# Reading an antibody interface with a Thioalkalivibrio cupin

The target is a cupin from Thioalkalivibrio, possibly one domain of the full protein: MRVITQNEHEFHPMGSDSDLEVCMVREAENGGISGFIRIRKGATLPRHRHIDAEETYMIKGRMDLGDGRIAQAGDYLVMDPDEVHEMVAMEDSLFFVTAHKGVEWL

The starting binder is an antibody Fv, with heavy and light variable domains: VH: EVQLQESGPGLVKPSQSLSLTCTVTGYSMTSVYPWNWLRQLPGNKLEWMGYIFFGFLIAYNPSLKRRISITRDTSKNQFFLQLNSVTTEDTATYYCARAYGKKKLAMDYWGQGTSVTVSS VL: DIQMTQTTSSLSASLGDRVTISCRASQDIKKKLNWYQQKPDGTVKLLIYYANNLQSGVPSRFSGSGSGTDYSLTISNLDQDDIATYFCQQSNSFFYTFGGGTKLEIK

Structure prediction before any mutation:
């Protein structure tokens, strides 16, 4: 059993924009990836393609999913392989993601 | 001191795949930096090819039209470039580089460069 | 994609001179602009990041300025070691692009 405590979480910018941050907590060569995504209100998670299926759990905030639906705290999302989308944070948001493989920016 | 070094074949035939390795010393790749491949084409044209970030976030230059694959092996402290279906237009000097992630997002350490010729 | 233009491809100056190298982006890049020096042997070093921040270990005679679409690198008190090609590069998008380079020669 491995435990990564909340105090050990280190968030890093996903690019040159400090409004989008990631904290990776698991990366296994054959076992996939898991991490937390933190997005400031008004910021966009840019258009990207999911390389494999991704499960997402909303911890805080509200995200406009780009198709008229809004995800909020407590919601569970699954993205299919090759799905392309972008999302906009309506509030400061935090979600957990896990996938076998990550994303490719478009 | 962080050092990057490119290695691989200097000559590749057209239609084959180009495979390069970047070996990182003085720093562990388990850190959260984008690891980049770049090339310099004839005429001093410097082109960013792509990066791998966390082993999870991938970005490729659209001009490479899905011919490119960037992967890493953290146990060997290495990351790799594969460019498929090469032509003579892929003749270049290839560089690997680390980008610093915070506010900087600039390539602060570069390899020495390795020359690759695509010729029959 | 964001195009970066360095209209001056080569520049000749004397030791001790002050030169300015220009770089223009096809859209606002919000100061996410870096400058690199490539020596004749092919080695590349970062000089300036985020438009005007000097990288550690770079002489203070190098400076950067600009905002929006227009940026410049200034080299004061030119030294023989400044013989190089200078590239600007944007990091505003996830798809990085470079200017065409400006080759600096000393008379």
């Amino acid at each position: 059993m491995r435990v990564i405590t909340q105090n050990e979480h280190e968030f890093h910018p996903m690019g040159s924009d400090s409004d989008l941050e990631v904290c990776m907590v698991r990366e296994a060569e054959n076992g996939g990836i898991s991490g937390f995504i933190r997005i400031r209100k008004g910021a966009t998670l840019p258009r990207h393609r999911h390389i494999d299926a991704e499960e997402t759990y909303m911890i805080k905030g509200r995200m406009d999913l780009g198709d008229g639906r809004i995800a909020q705290a407590g919601d569970y999302l699954v993205m299919d392989p090759d799905e392309v989308h972008e999302m906009v944070a309506m509030e400061d948001s935090l979600f957990f993601v896990t996938a076998h493989k990550g994303v490719e920016w478009l | 001191e962080v050092q990057l070094q490119e290695s691989g074949p200097g000559l590749v035939k057209p239609s084959q795949s180009l495979s390069l390795t970047c070996t990182v010393t003085g720093y562990s790749m388990t850190s959260v930096y984008p690891w980049n491949w770049l090339r310099q084409l004839p005429g001093n044209k410097l082109e960013w090819m792509g990066y791998i970030f966390f082993g999870f976030l991938i970005a490729y230059n659209p001009s490479l039209k899905r011919r490119i694959s960037i992967t890493r092996d953290t146990s060997k402290n290495q990351f790799f470039l594969q460019l498929n279906s090469v032509t003579t237009e892929d003749t270049a000097t290839y560089y690997c580089a680390r980008a610093y992630g915070k506010k900087k997002l600039a390539m602060d350490y570069w390899g020495q460069g390795t020359s690759v010729t695509v010729s029959s | 994609d964001i195009q970066m233009t360095q209209t001056t491809s080569s520049l000749s100056a004397s030791l001790g001179d002050r030169v300015t190298i220009s770089c223009r982006a096809s859209q606002d890049i919000k100061k996410k602009l870096n400058w690199y020096q490539q020596k004749p042997d092919g080695t590349v070093k970062l000089l300036i990041y985020y438009a005007n921040n000097l990288q550690s270990g770079v002489p203070s005679r190098f400076s950067g300025s600009g905002s929006g679409t227009d940026y410049s690198l200034t080299i004061s008190n030119l030294d023989q070691d400044d013989i190089a090609t200078y590239f600007c590069q944007q990091s505003n998008s996830f798809f990085y692009t470079f200017g065409g380079g400006t080759k600096l020669e000393i008379k």

The site combines target strand residues Val22, Met24, Glu27, Ile33 and Val103 to Trp105 with a loop running from His12 to Asp17. Heavy CDR-H2 lies against the strands, while CDR-H3 and the light chain meet the loop. Numbering is sequential along each chain, and residues marked heavy or light belong to the binder. All structures and outcomes here are computed, not measured.

## Candidate 1

Heavy L57I comes with light N92H/F94L. Heavy Leu57 rests on target Met14 and Trp105, light Asn92 grazes Ser16, and light Phe94 covers Met14, Gly15, Pro46 and Trp105. The modelled complex appears about as stable as the start, which remains the running best.

Heavy Ile57 keeps both partners, light His92 has none, and light Leu94 retains Pro46 and Trp105, suggesting that an aromatic ring is dispensable there.

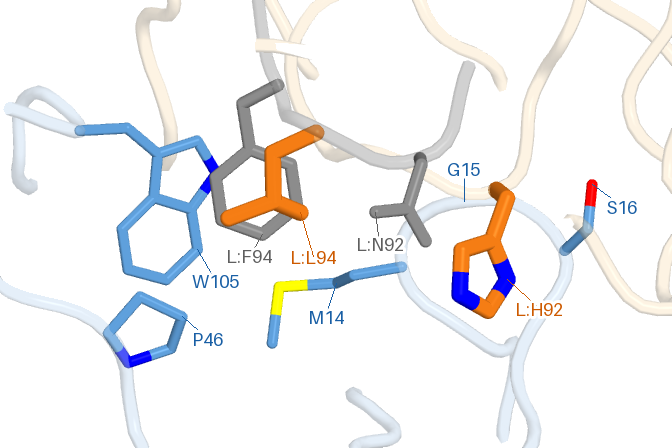
Light F94L/N92H near target Met14, Ser16, Pro46 and Trp105, with old side chains gray, new ones orange and target residues blue. These views use one predicted model apiece and draw its polar contacts as dashes; the text goes by what most predictions agree on, which may be fewer bonds.

## Candidate 2

Heavy G101A replaces a CDR-H3 glycine with no steady target contact. Predicted engagement improves, and this becomes the running best.

The alanine has no steady contact either, so contacts do not explain the gain. Its methyl group may restrict the loop's flexibility.

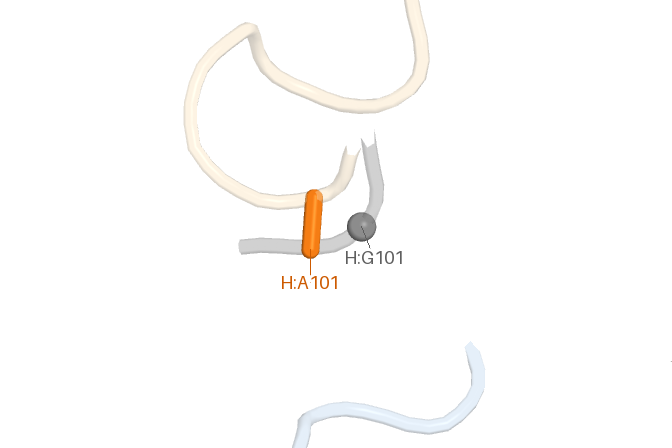
Heavy G101A, with no target residue close enough to draw.

## Candidate 3

Heavy F56L/Y60T comes with light F94L. Heavy Phe56 sits against target Val22, Met24, Ile33 and Gly102, heavy Tyr60 against Glu104, and light Phe94 against Pro46 and Trp105. For predicted binding, the result is a large loss.

No reliable pose emerges. Three rings disappear together, so none can be blamed alone, although light F94L was tolerated in candidate 1.

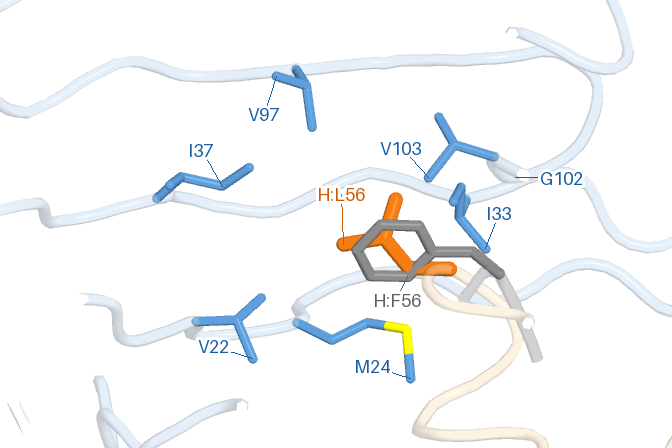
Heavy F56L among target Val22, Met24, Ile33 and Val103.

## Candidate 4

Heavy G55Y/L105E comes with light F94N. Heavy Gly55 brushes target Glu27, heavy Leu105 lies on Gly15 and Ser16, and light Phe94 meets Pro46 and Trp105. The modelled complex appears far less stable than the running best.

Its arrangement is uncertain. Polar replacements at two packing positions, or crowding by the tyrosine, could be responsible.

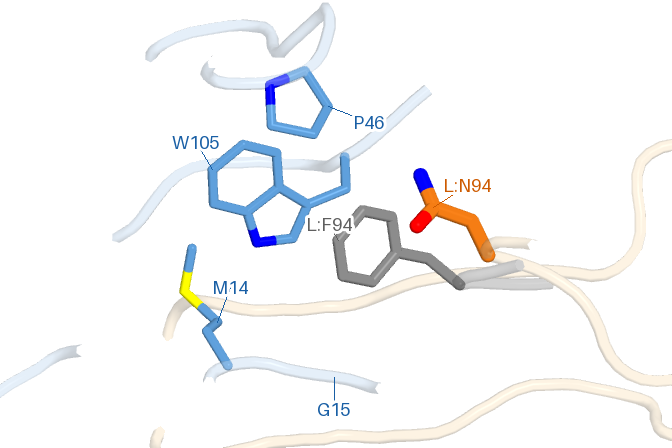
Light F94N beside target Met14, Gly15, Pro46 and Trp105.

## Candidate 5

Heavy P34F/F56L changes a CDR-H1 proline with no steady contact and the CDR-H2 ring lying on target Val22, Met24, Ile33 and Gly102. Predicted engagement improves, and both substitutions enter the running best.

Heavy Phe34 and Leu56 both reach Met14, while heavy Leu57 trades Met14 for Val103. Heavy Leu56 keeps the backbone hydrogen bond to Val103, and heavy Gly55 gains one to Glu27. Better burial of the nonpolar Met14 plausibly helps, though neither substitution is tested alone.

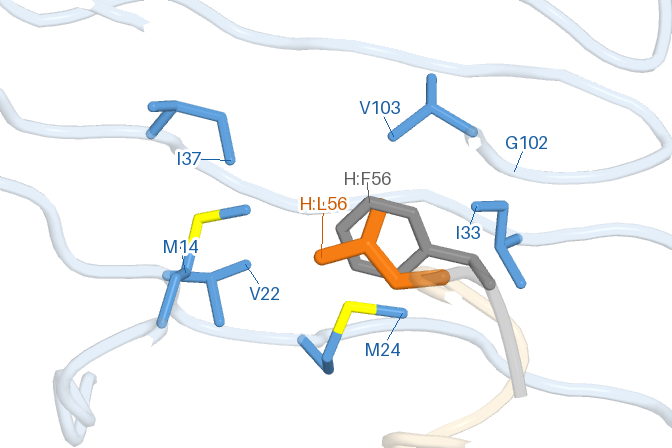
Heavy F56L with target Met14, Val22, Met24 and Ile33.

## Candidate 6

Heavy F34K comes with light K32H/F94P. Heavy Phe34 touches target Met14, light Lys32 hydrogen-bonds to Ser16 and forms a salt bridge with Asp17, and light Phe94 touches Trp105. Predicted binding suffers a large loss.

No dependable pose is found. Placing a charge against Met14 could be costly, but the substitutions are not separated here.

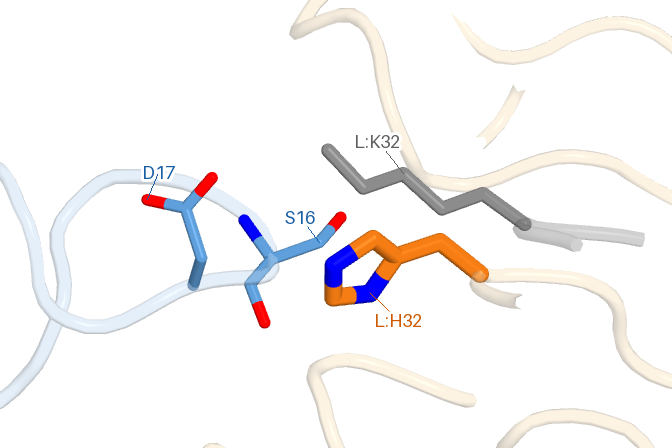
Light K32H beside target Ser16 and Asp17.

## Candidate 7

Heavy F34V and light F95V replace rings resting on target Met14 and Leu106, respectively. The modelled complex appears far less stable than the running best.

The binder cannot be placed with confidence. Valine is nonpolar but may be too short to fill one or both spaces.

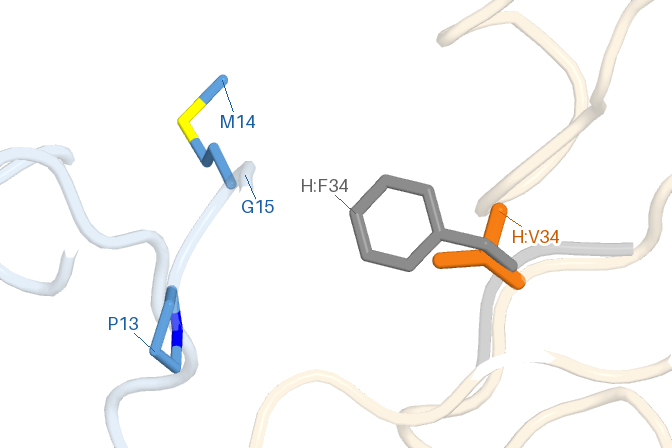
Heavy F34V laid onto the earlier design's pose, near target Pro13, Met14 and Gly15.

## Candidate 8

Heavy F54L alters a CDR-H2 ring that lies on target Met24 and Glu27. Predicted engagement is comparable to the running best, which stays.

Leucine only grazes Val22, Met24 and Glu27, so close aromatic packing seems unnecessary here.

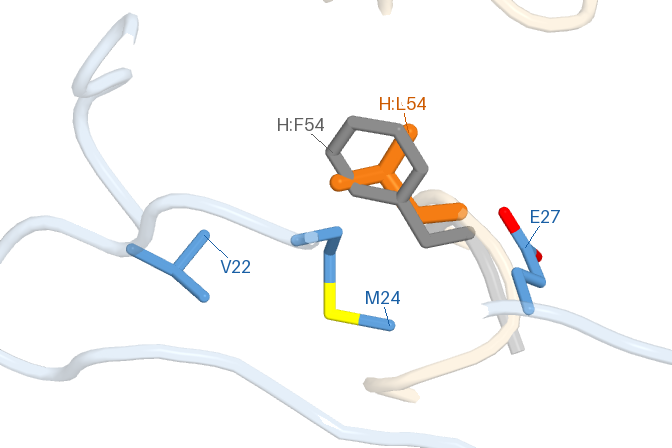
Heavy F54L near target Val22, Met24 and Glu27.

## Candidate 9

Light N53T/F94P/Y96W changes two residues without steady contacts, plus light Phe94, which rests on target Trp105. For predicted binding, the result is parity, and the running best is unchanged.

Light Thr53 and Trp96 find no partners, light Pro94 only skims Trp105, and heavy Lys104 loses a hydrogen bond to the Ser16 backbone. Tolerance of proline suggests it was not the main problem in candidate 6.

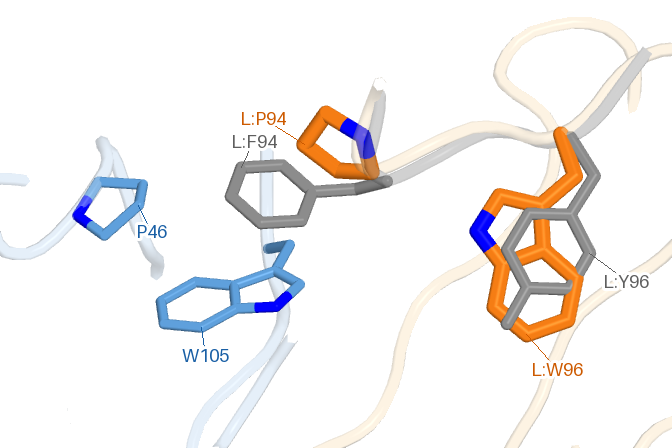
Light F94P/Y96W with target Pro46 and Trp105.

## Candidate 10

Heavy F54D/L56D replaces the residues that together cover target Met14, Val22, Met24, Glu27 and Ile33. The modelled complex appears far less stable than the running best.

No trustworthy pose results. Carboxylates are costly to bury on a nonpolar patch, and Glu27 may repel them as well.

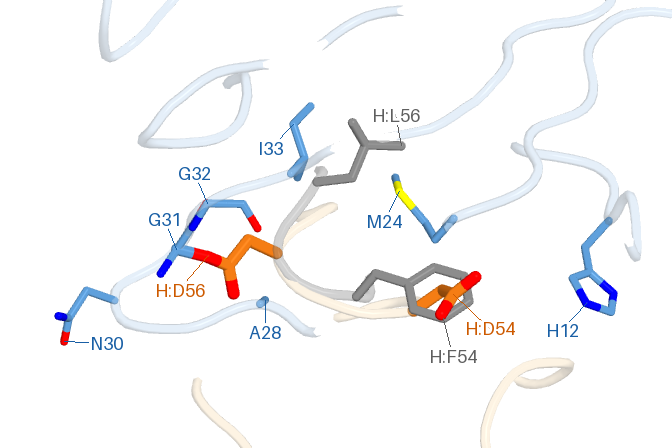
Heavy F54D/L56D near target His12, Met24 and Ile33.

## Candidate 11

Heavy M29I changes a residue without steady contact, and light K32H replaces the partner of target Ser16 and Asp17. Predicted engagement is comparable, so the running best stands.

Heavy Ile29 finds no partner, and light His32 merely brushes both of the lysine's. The salt bridge seems expendable, which makes heavy F34K the likeliest cause of the loss in candidate 6.

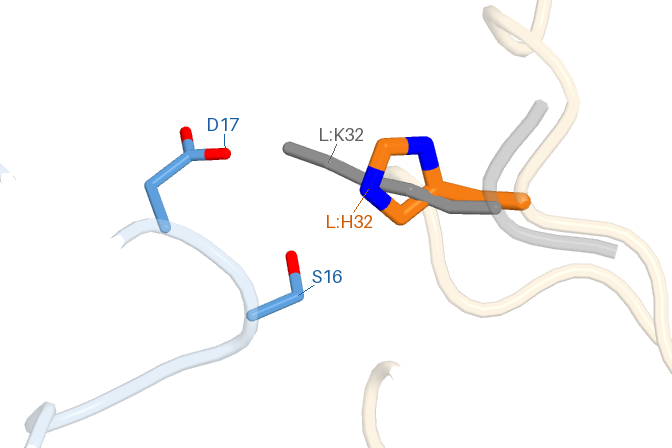
Light K32H with target Ser16 and Asp17.

## Candidate 12

In heavy F53W/I58T, the original phenylalanine touches target Met14 and Val22, and the isoleucine pairs its backbone with Val103 and Trp105. Predicted binding shows a large loss.

The pose shifts. Heavy Trp53 keeps both partners, but heavy Thr58 lacks the backbone bonds, and heavy Leu56 leaves Met14 and Val22. Threonine can make the same backbone bonds as isoleucine, so the larger ring or altered side-chain packing may be displacing the loop.

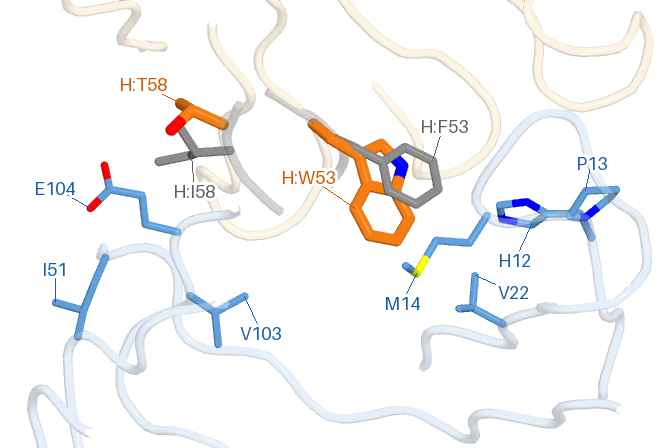
Heavy F53W/I58T with target Met14, Val22, Val103 and Glu104.

## Candidate 13

Heavy L56I moves the branch point of a side chain touching target Met14, Val22, Met24 and Ile33. The modelled complex appears about as stable as the running best, which is retained.

Isoleucine keeps Met24, Ile33 and the backbone bond to Val103. Heavy Leu57 picks up Met14, perhaps compensating for the lost packing.

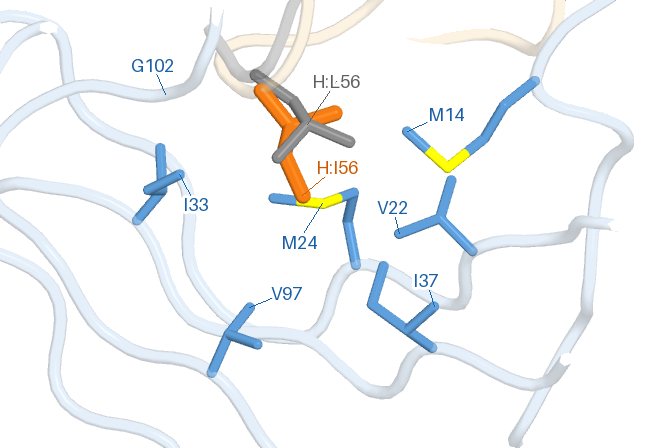
Heavy L56I among target Met14, Val22, Met24 and Ile33.

## Candidate 14

Heavy F54N/A101M changes the ring on target Met24 and Glu27 and the alanine, which in the running best touches Pro13. Predicted engagement is greatly reduced.

Heavy Asn54 keeps only Glu27, heavy Met101 reaches His12 and Pro13, and heavy Phe53 loses Met14. Since leucine was tolerated at heavy 54, polarity may matter more than size, but the bulkier methionine could also be responsible.

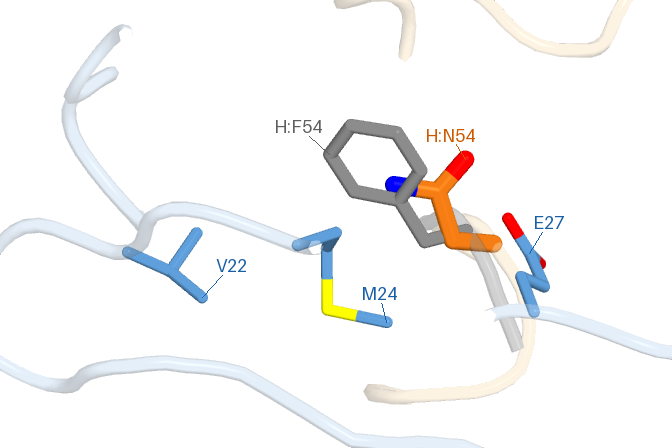
Heavy F54N near target Val22, Met24 and Glu27.

## Candidate 15

Heavy F54M/G55A comes with light F94I. Heavy Phe54 rests on target Met24 and Glu27, heavy Gly55 hydrogen-bonds to Glu27 through its backbone, and light Phe94 touches Trp105. For predicted binding, the result is a gain, and all three enter the running best.

Heavy Met54 spans His12, Val22 and Met24, heavy Ala55 adds packing to the Glu27 bond, and light Ile94 meets Pro46 and Trp105. Heavy Ile58 gains Ile51 and Glu104, although heavy Leu56 gives up Ile33. A closer overall fit is plausible, but the credit cannot be divided.

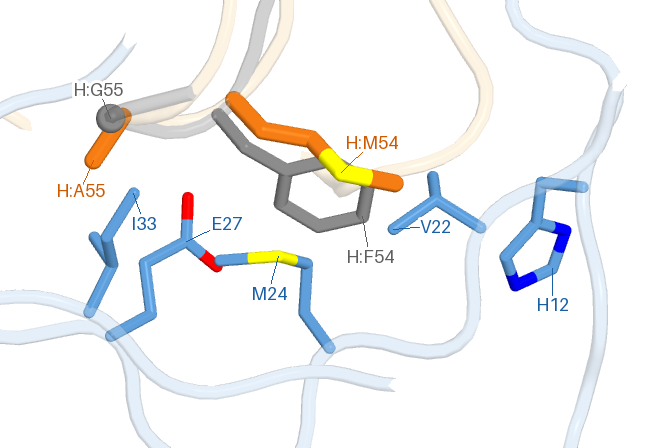
Heavy F54M/G55A with target His12, Val22, Met24 and Glu27.

## Candidate 16

Heavy F53L/L56V comes with light S91D. Both heavy residues cover target Met14 and Val22, the leucine also reaches Met24, and light Ser91 makes a backbone hydrogen bond to Ser16. The modelled complex appears far less stable than the running best.

Heavy Leu53 keeps only Met14, heavy Val56 packs against Ile33 alone, and the bonds from light 91 to Ser16 and heavy Ala55 to Glu27 disappear. The smaller side chains may underfill the patch, while the new aspartate may be unwelcome near Asp17.

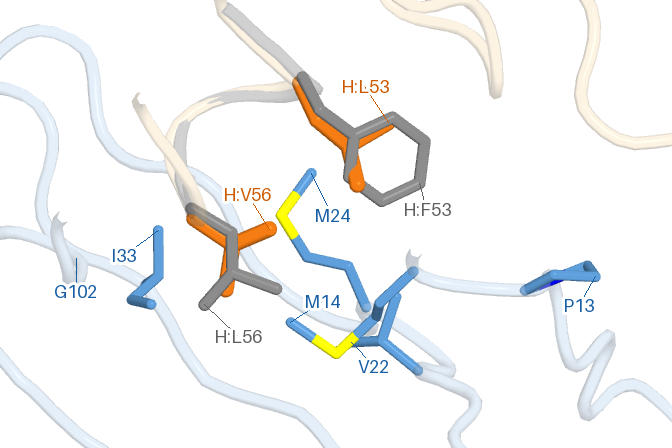
Heavy F53L/L56V near target Met14, Val22, Met24 and Ile33.

## Candidate 17

Heavy L57G and light I94L alter two neighbors of target Trp105, which also touch Val103 and Pro46, respectively. Predicted engagement is greatly reduced.

Heavy Gly57 barely reaches the target, light Leu94 keeps only Trp105, and heavy Tyr51 and Ala59 lose their contacts with that tryptophan. Because leucine at light 94 was tolerated in candidate 1, the missing side chain at heavy 57 is the likelier cause.

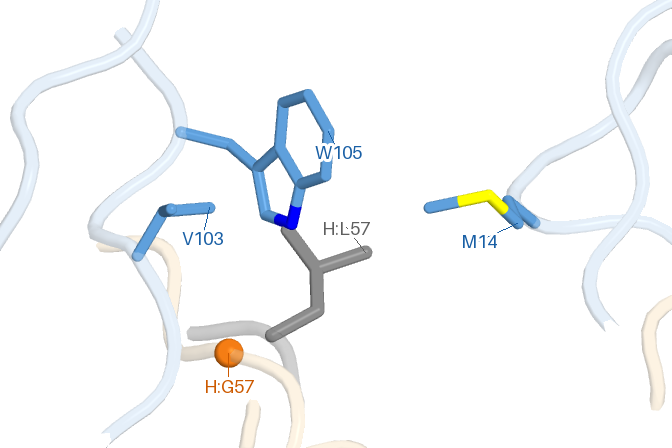
Heavy L57G beside target Met14, Val103 and Trp105.

## The final design and what the target wants

Candidate 15 is the overall best, carrying heavy P34F/F54M/G55A/F56L/G101A and light F94I. Its interface is confidently modelled, and its predicted binding is far better than the start's.

Its sequence is: VH: EVQLQESGPGLVKPSQSLSLTCTVTGYSMTSVYFWNWLRQLPGNKLEWMGYIFMALLIAYNPSLKRRISITRDTSKNQFFLQLNSVTTEDTATYYCARAYAKKKLAMDYWGQGTSVTVSS VL: DIQMTQTTSSLSASLGDRVTISCRASQDIKKKLNWYQQKPDGTVKLLIYYANNLQSGVPSRFSGSGSGTDYSLTISNLDQDDIATYFCQQSNSIFYTFGGGTKLEIK

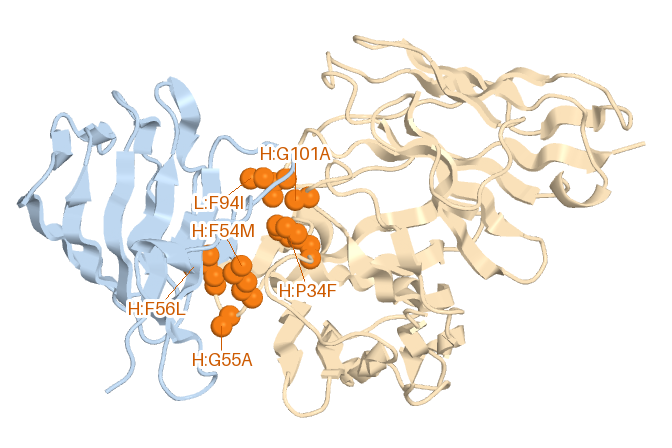
The final complex, with the target pale blue, the binder pale orange and side chains that differ from the start as orange spheres.

The predictions favor nonpolar cover over target Met14, Val22 and Met24, supplied by phenylalanine at heavy 34 and 53, methionine at heavy 54, and leucine or isoleucine at heavy 56. They also favor backbone pairing of heavy 56 and 58 with target Val103 and Trp105, leucine or isoleucine at heavy 57 against Trp105, and alanine at heavy 55 and 101. Light 94 accepts several nonpolar shapes, and the salt bridge from light 32 appears optional.

The changes to avoid are charged or polar groups at the nonpolar positions, valine at heavy 34 or 56, glycine at heavy 57, and large additions at heavy 53, 55 or 101. Each of these warnings is an inference from substitutions made in combination.